Designing a minibinder against CmtAc

A tyrosine on a short strand, with a leucine-bearing loop just before it and an arginine-rich helix nearby, marks this site on CmtAc, the small subunit of p-cumate dioxygenase from Spongiibacteraceae. Every structure and outcome here is a computational prediction, not a laboratory measurement.

Target sequence: MKNYKCVSDISKSDIEDFIVEESYLIDSWKLEEWYSLFSTGGSYLVPSTDIDYNSSPAENLFYIADDYFRLGERVKRLLKRNAHSEFPRSKVLHQNTNFRIISSDLDTLYASCNFLIHRTKIDTVKCFYGTAYYKFNVDGGEIKIKEKRLAMATEGLRKQGRISIIL

Starting binder, 77 residues: SPPSPWRVIEAALSSPDLKITVEVIGAAIFIRDEDGKNILPDAMEIRRLSPDRLKVVIWFEHDGRDYELSLLLERVN

Structure prediction before any mutation:
């Protein structure tokens, strides 16, 4: 296990391995372990599909705009046995491609990848796809998520339904 | 945090047996029960009706029961 001192120690292959592990945790419903990948004060954002993906949460409505505390509560809610939207739990598969390091500053590494997620429940299959934008930092020698922003490529979610899983 | 560009102009809950308050703060919708405790949505659907109006549907669970909340939001000028 690598011990990172700062964001300049993080390679592209480190980011790829991190996101591969993140997706495994989400798909396995190991959501407490997934939540631990976030830095304290980190955020999880899913903008509406009808706005600029860079839009500020202060100016537009998001499907999800969680700070660290709300994200923790979302994880707890999803893991309850009787969570309506995800009981019984969906089968979820993340496929991530086109990994990029966008830029970095002193304490933050900016990266992105494309995501393709299939969610299967009973006889329904739904597909979510777009670009995931990450802000990473280093804390305690580990890579942490400072922000995960899911920019959906689909126009609206009317027929495909709701966002009820972790993307 | 600046006030939300959206305000709730209509709200309809799927059952009268739960009293809630709904507020839009920033980009997020907050739902509270009668005790003031936050209710976290299980799922949300957003449909733009016009540049200044959104239809939002929220699904959540409270005390073992499932609810659907329909909102009409209007952009604050």
């Amino acid at each position: 296990m690598k011990n990172y001192k700062c964001v300049s120690d993080i390679s592209k292959s480190d980011i790829e391995d991190f996101i591969v592990e993140e997706s495994y945790l989400i798909d396995s419903w190991k959501l407490e372990e997934w939540y631990s990948l976030f830095s304290t004060g980190g955020s999880y954002l899913v903008p509406s599909t009808d706005i600029d993906y860079n839009s500020s949460p202060a100016e537009n409505l998001f499907y999800i705009a969680d700070d660290y505390f709300r994200l923790g509560e979302r994880v707890k809610r999803l893991l309850k046995r009787n969570a309506h939207s995800e009981f019984p739990r969906s089968k979820v598969l993340h496929q991530n491609t086109n990994f990029r390091i966008i830029s970095s500053d002193l304490d933050t590494l900016y990266a992105s990848c494309n995501f393709l997620i299939h969610r299967t429940k009973i006889d329904t299959v739904k597909c979510f796809y777009g670009t995931a934008y990450y802000k990473f930092n280093v804390d305690g020698g580990e890579i942490k998520i400072k922000e995960k922003r899911l920019a959906m490529a689909t126009e609206g979610l009317r027929k495909q339904g709701r966002i009820s899983i972790i993307l | 945090s600046p006030p939300s560009p959206w305000r709730v102009i209509e709200a309809a809950l799927s059952s009268p047996d739960l009293k809630i308050t709904v507020e839009v703060i920033g980009a997020a919708i907050f739902i509270r029960d009668e005790d003031g405790k936050n209710i976290l949505p299980d799922a949300m659907e957003i449909r733009r009706l016009s540049p200044d109006r959104l239809k939002v549907v929220i699904w959540f669970e409270h005390d073992g029961r499932d609810y659907e909340l329909s909102l009409l939001l209007e952009r604050v000028n």

Each candidate is built on the best design so far, the parent, and compared with it.

1. The binder takes P5->K, L40->M, P41->Q and I46->Q. Loop residues P5, L40 and P41 meet target A58/E59, E73 and, faintly, R74, respectively; strand residue I46 rests on target L61 and Y63. The candidate scores level with the parent, which stays. Q46 trades hydrophobic packing for hydrogen bonds to target S48 and the F62 backbone, while M40 reaches target R70, R74 and R77. Gains and losses may cancel.

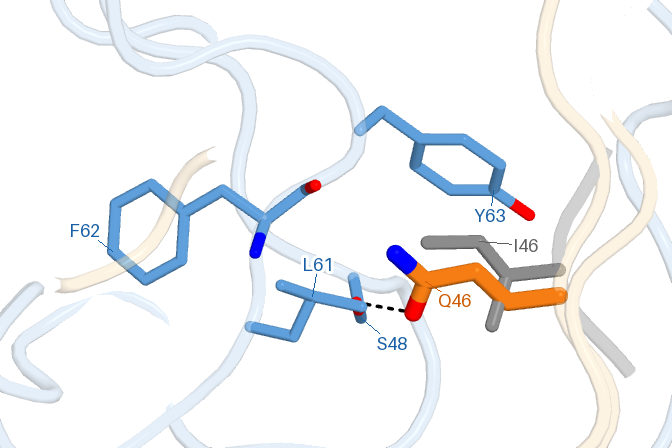
I46->Q beside target S48, L61, F62 and Y63, with the old side chain gray, the new one orange and target residues blue. Only one of the repeated predictions is pictured each time, with dashes for its possible hydrogen bonds; the text follows the consensus of the predictions, so the two can differ.

2. E45->D shortens a binder strand residue that grazes target Y63 and L157. Predicted affinity is essentially unchanged, and the parent stays. D45 is just as peripheral, which probably explains the indifference.

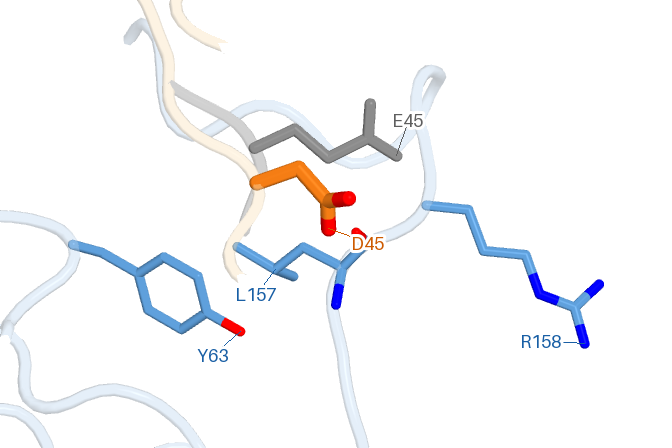
E45->D near target Y63, L157 and R158.

3. N38->M replaces a binder loop residue with no persistent target contact. This scores above the parent and is carried forward. M38 lies against F69 and R70 on the target helix, and binder L40 also gains R70. A flexible, nonpolar side chain plausibly suits the aromatic ring and the arginine's aliphatic stem.

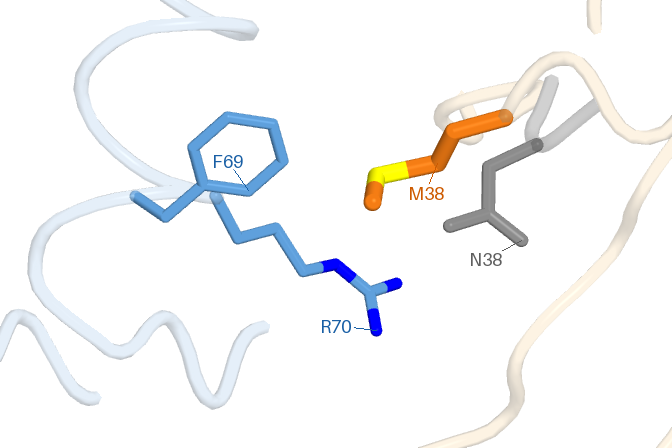
N38->M with target F69 and R70.

4. Next come A27->P, A43->S, M44->L and H62->Y. Binder loop residue A27 contacts target P57 and F62, with a backbone hydrogen bond to the latter; strand residues A43 and M44 touch target R162 and Y63, respectively, and H62 makes no lasting contact. The set is expected to enhance affinity greatly and becomes the parent. P27 adds target A65, S43 packs against target I64 and I163 and hydrogen-bonds to the I163 backbone, and L44 pairs backbone to backbone with target Y63. Binder D42 gains bonds to target R74 and S85. The strand seems better seated, though this candidate alone cannot apportion credit.

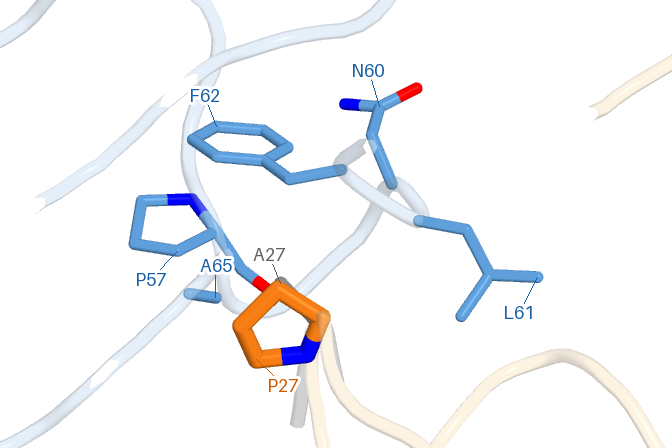
A27->P among target P57, L61, F62 and A65.

5. M38->R, S43->I, L44->A and E45->D alter the binder's contacts with the target helix, I64/I163, L61/Y63 and, marginally, G161, respectively. The score holds about steady, so the parent remains. The hydrogen bonds from 43 and 44 disappear, but I43 takes over packing on target L61 and Y63, and D45 forms a salt bridge with target R158. This looks like a compensating arrangement of the strand.

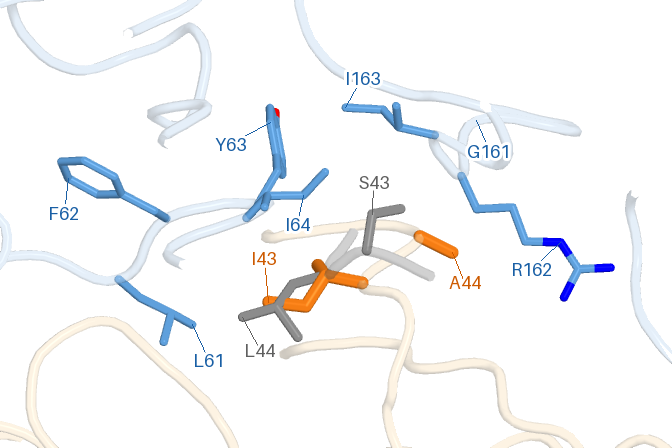
S43->I and L44->A near target L61, Y63, I64 and I163.

6. The binder receives A28->G, M38->Q, S43->R and E45->W. A28 and E45 only brush the target, M38 covers its helix, and S43 bonds to its I163. The candidate scores far below the parent and is dropped. No reliable pose emerges, so contacts cannot explain the result; crowding by the bulky arginine and tryptophan is one possibility.

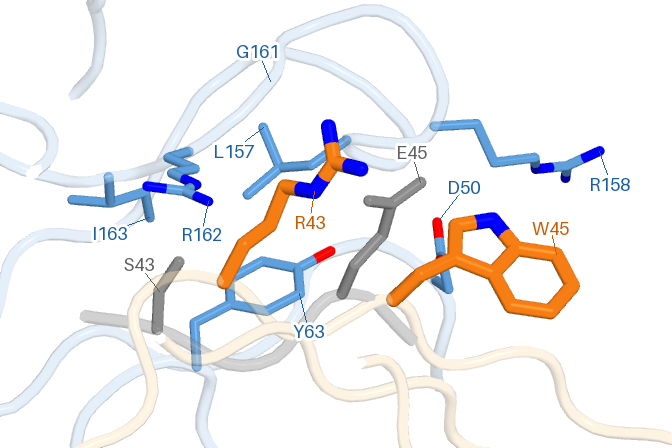
S43->R and E45->W near target Y63, R158, R162 and I163.

7. D42->T, R48->L, E61->R and L73->N all fall on binder strands. D42 forms salt bridges with target R77 and R162, R48 pairs with target D50, E61 touches target H84, and L73 grazes target L61. A large loss of affinity is expected, and the parent stays. The model cannot place this binder confidently. Removing acids and adding an arginine near a basic patch may be responsible, but no change is isolated.

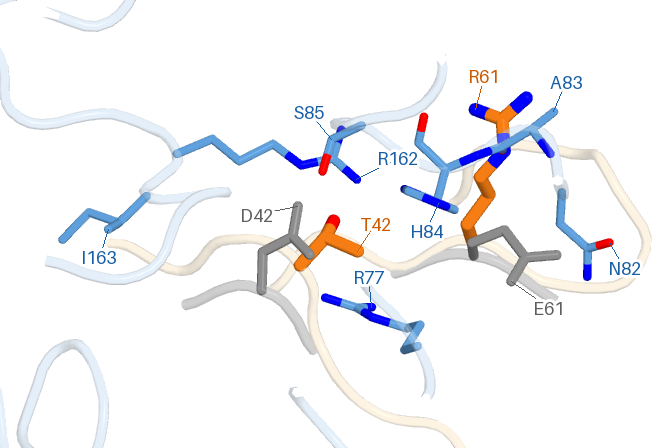
D42->T and E61->R, laid onto the parent's pose, near target R77, H84, S85 and R162.

8. L73->V trims the binder strand residue at the fringe of target L61. It scores above the parent and replaces it. V73 still hardly touches L61, but binder R75 gains a salt bridge and hydrogen bond with target E59. Any benefit is probably indirect; the contacts at 73 do not explain it.

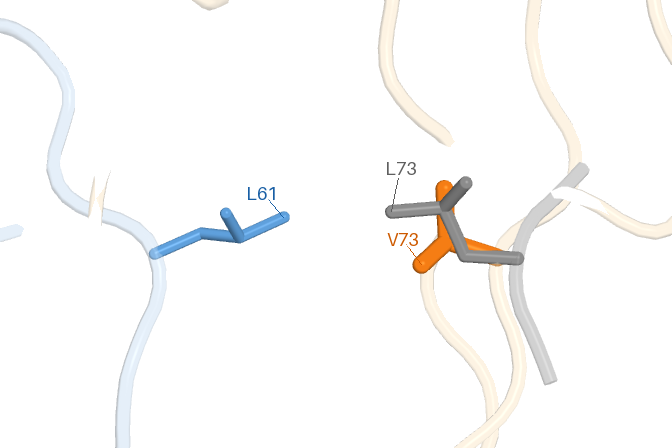
L73->V beside target L61.

9. L44->M restores the binder's original residue where leucine packs against target Y63 and pairs with its backbone. Expected affinity falls sharply, and leucine is kept. M44 still touches Y63, but the backbone bond goes, as do those from binder L40 and D42 to the target helix. In this setting, leucine apparently positions the surrounding main chain better.

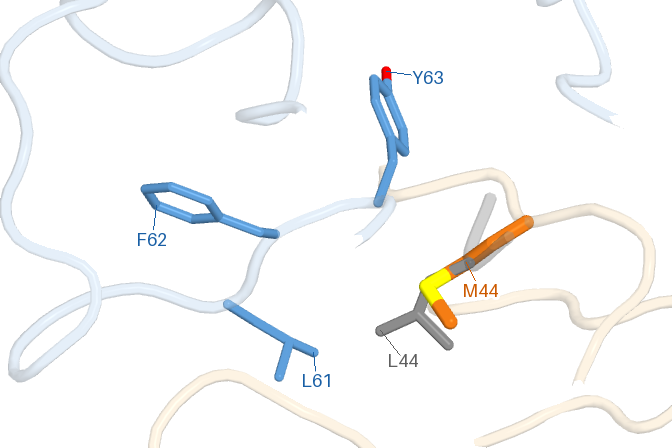
L44->M with target L61, F62 and Y63.

10. F30->P changes a binder strand residue lying against target R70. The candidate scores below the parent and is set aside. P30 makes no stable contact, and binder M38 and L44 lose packing too. Proline both removes the ring and lacks a backbone NH, so it may disturb the binder's sheet.

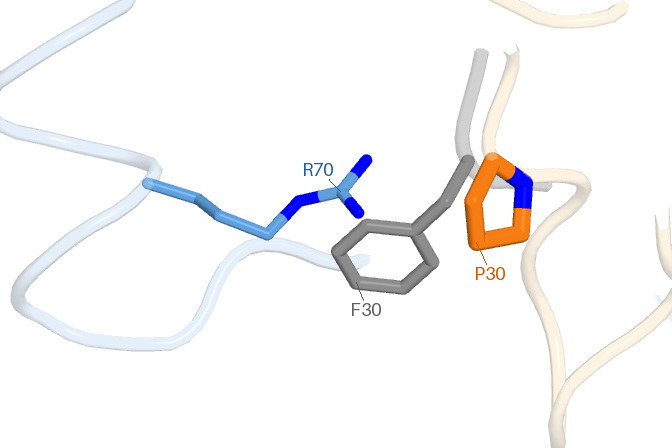
F30->P beside target R70.

11. A28->P, L44->N, I46->L and R47->G come together. Binder A28 skims the target, L44 pairs with target Y63, I46 covers target L61 through Y63, and R47 has no regular partner. They are expected to reduce affinity greatly, and none is kept. N44 retains the backbone pairing and L46 the packing, but binder P27 loses target F62. The neighboring proline at 28 could be distorting that loop.

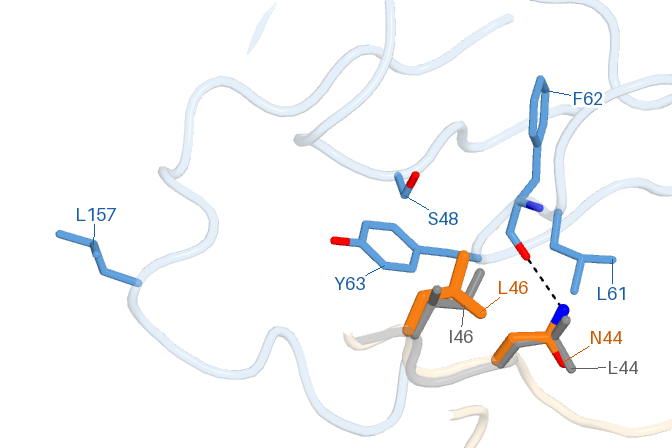
I46->L and L44->N against target L61, F62 and Y63.

12. S43->A removes the hydroxyl from the binder residue bonded to the target I163 backbone. The score drops far below the parent's, so serine stays. A43 touches only target R162, and binder P41 and D42 lose their bonds to target R74, with D42 also releasing S85. The hydroxyl seems to organize this stretch, and alanine, unlike the isoleucine of candidate 5, offers little packing in exchange.

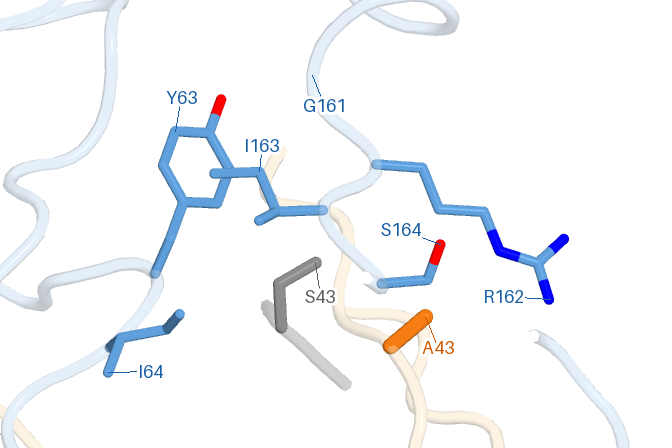
S43->A near target I64, R162 and I163.

13. The binder changes are P5->L, L40->T, L44->R and D66->L. P5 touches target E59, L40 lies along the target helix, L44 pairs with target Y63, and D66 has no steady partner. This candidate scores well below the parent, by a large margin, and is discarded. R44 keeps the pairing, but T40 loses the helix packing and binder P27 its bond to target F62. Either loss might contribute.

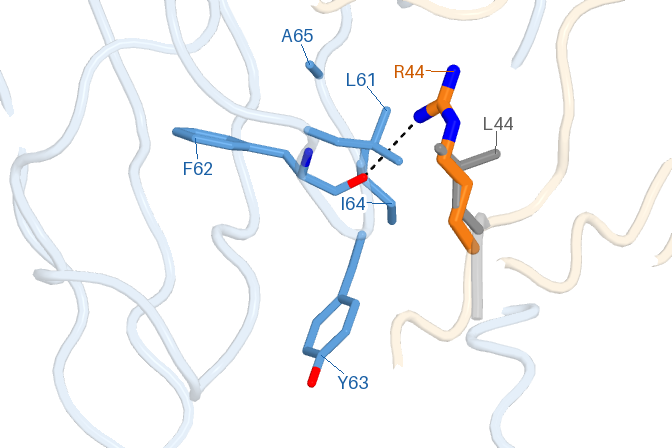
R44, from L44->R, beside target L61, F62 and Y63.

14. The binder takes G26->P, F30->Y, E45->A and V73->L. F30 rests on target R70; loop residue G26 only skirts target P57, N60 and L61, and E45 and V73 are similarly marginal. The combination is expected to enhance affinity and becomes the parent. P26 packs against target E59 and L61, binder V24 joins it on L61, Y30 keeps R70, and binder D66 bridges to target R162. A stiffer loop may help, though proline is not tested alone. Leucine's return shows that valine at 73 is not essential.

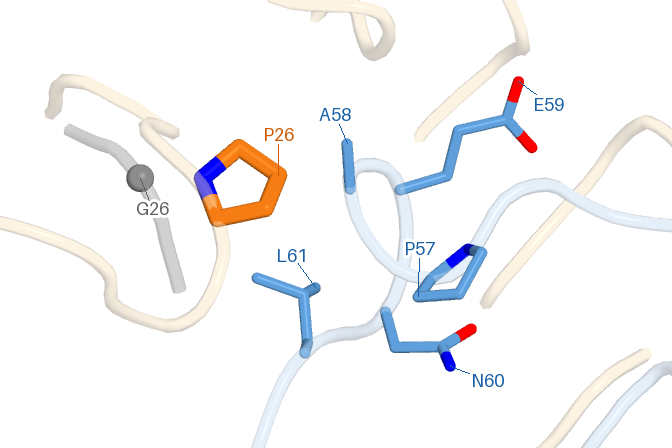
G26->P along target P57, E59, N60 and L61.

15. Y30->M, D42->A, S43->G and R75->Y replace binder residues engaging target R70, R77/R162, I163 and E59, respectively. Predicted affinity is much reduced, and the parent stands. M30 still reaches R70 and A42 finds the I163 backbone, but the salt bridges from 42 and 75 vanish and G43 scarcely makes contact. Losing these polar anchors is the likely cost.

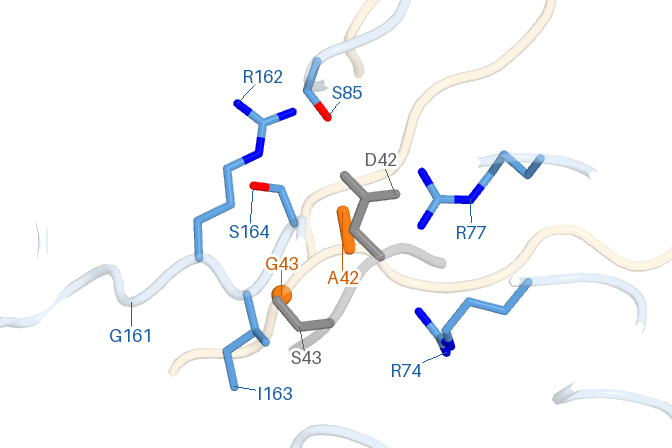
D42->A and S43->G near target R74, R77, S85, R162 and I163.

16. This candidate carries P26->R, M38->N, L54->D and G64->A. Binder P26 covers target E59 and L61, M38 lies on the target helix, L54 grazes target L61, and G64 skims target N82 and A83. It scores far below the parent and is not kept. The pose shifts: R26 meets target A58 instead, A64 touches A83, and N38 and D54 make no lasting contact. Lost nonpolar packing probably matters, and aspartate at 54 could also unsettle the fold.

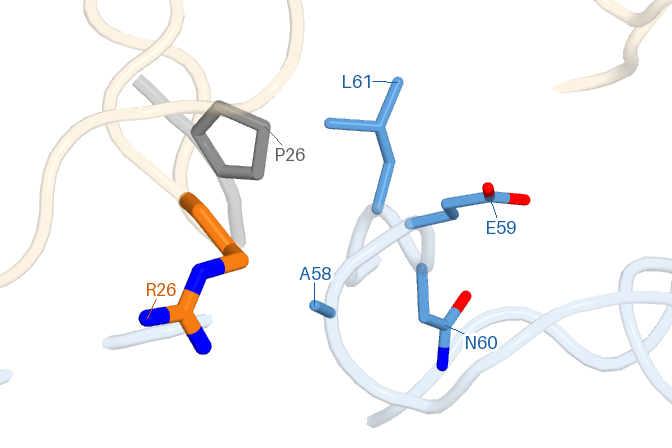
P26->R near target A58, E59 and L61.

17. S43->A is tried on the present parent, where the binder's serine still contacts target I64 and I163. It is expected to reduce affinity steeply, and serine remains. As in candidate 12, A43 settles against target R162 while binder D42 loses target R74 and S85, supporting an organizing role for the hydroxyl.

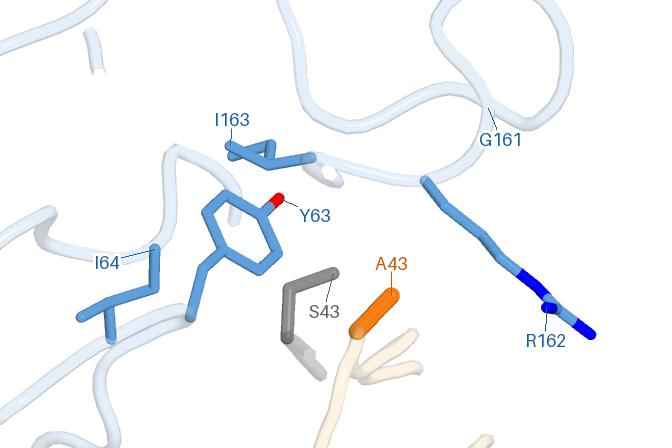
S43->A with target Y63, I64, R162 and I163.

The best design is candidate 14, which scores far above the start and has a confidently predicted interface. It carries G26->P, A27->P, F30->Y, N38->M, A43->S, M44->L, E45->A and H62->Y.

Final sequence: SPPSPWRVIEAALSSPDLKITVEVIPPAIYIRDEDGKMILPDSLAIRRLSPDRLKVVIWFEYDGRDYELSLLLERVN

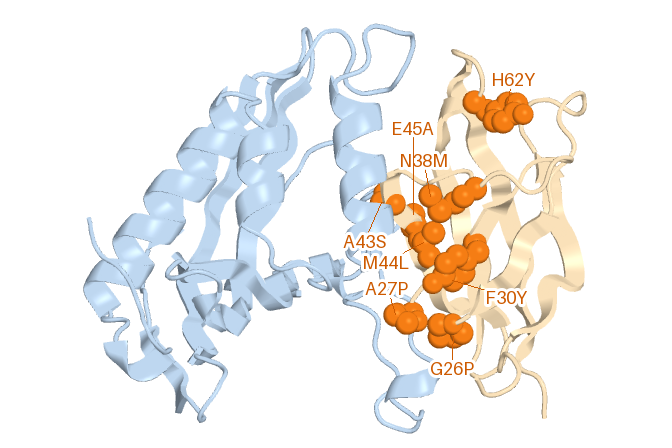
The final complex, with the target pale blue, the binder pale orange and side chains that differ from the start as orange spheres.

The predictions favor a binder strand paired with target Y63, with leucine at binder 44 and serine at 43 bonding to target I163. Beside them, an acidic D42 suits target R77 and R162, though it is only changed in company. Binder V24, P26, I29 and I46 give target L61 nonpolar cover, P27 holds target F62, and R75 complements target E59. Along the target helix, the predictions favor methionine at binder 38, an aromatic ring at 30 and a sizable nonpolar residue at 40. They disfavor alanine at 43, methionine at 44 and proline at 30, each tested alone, and less conclusively, removing the acid at 42 or making the packing around target L61 charged.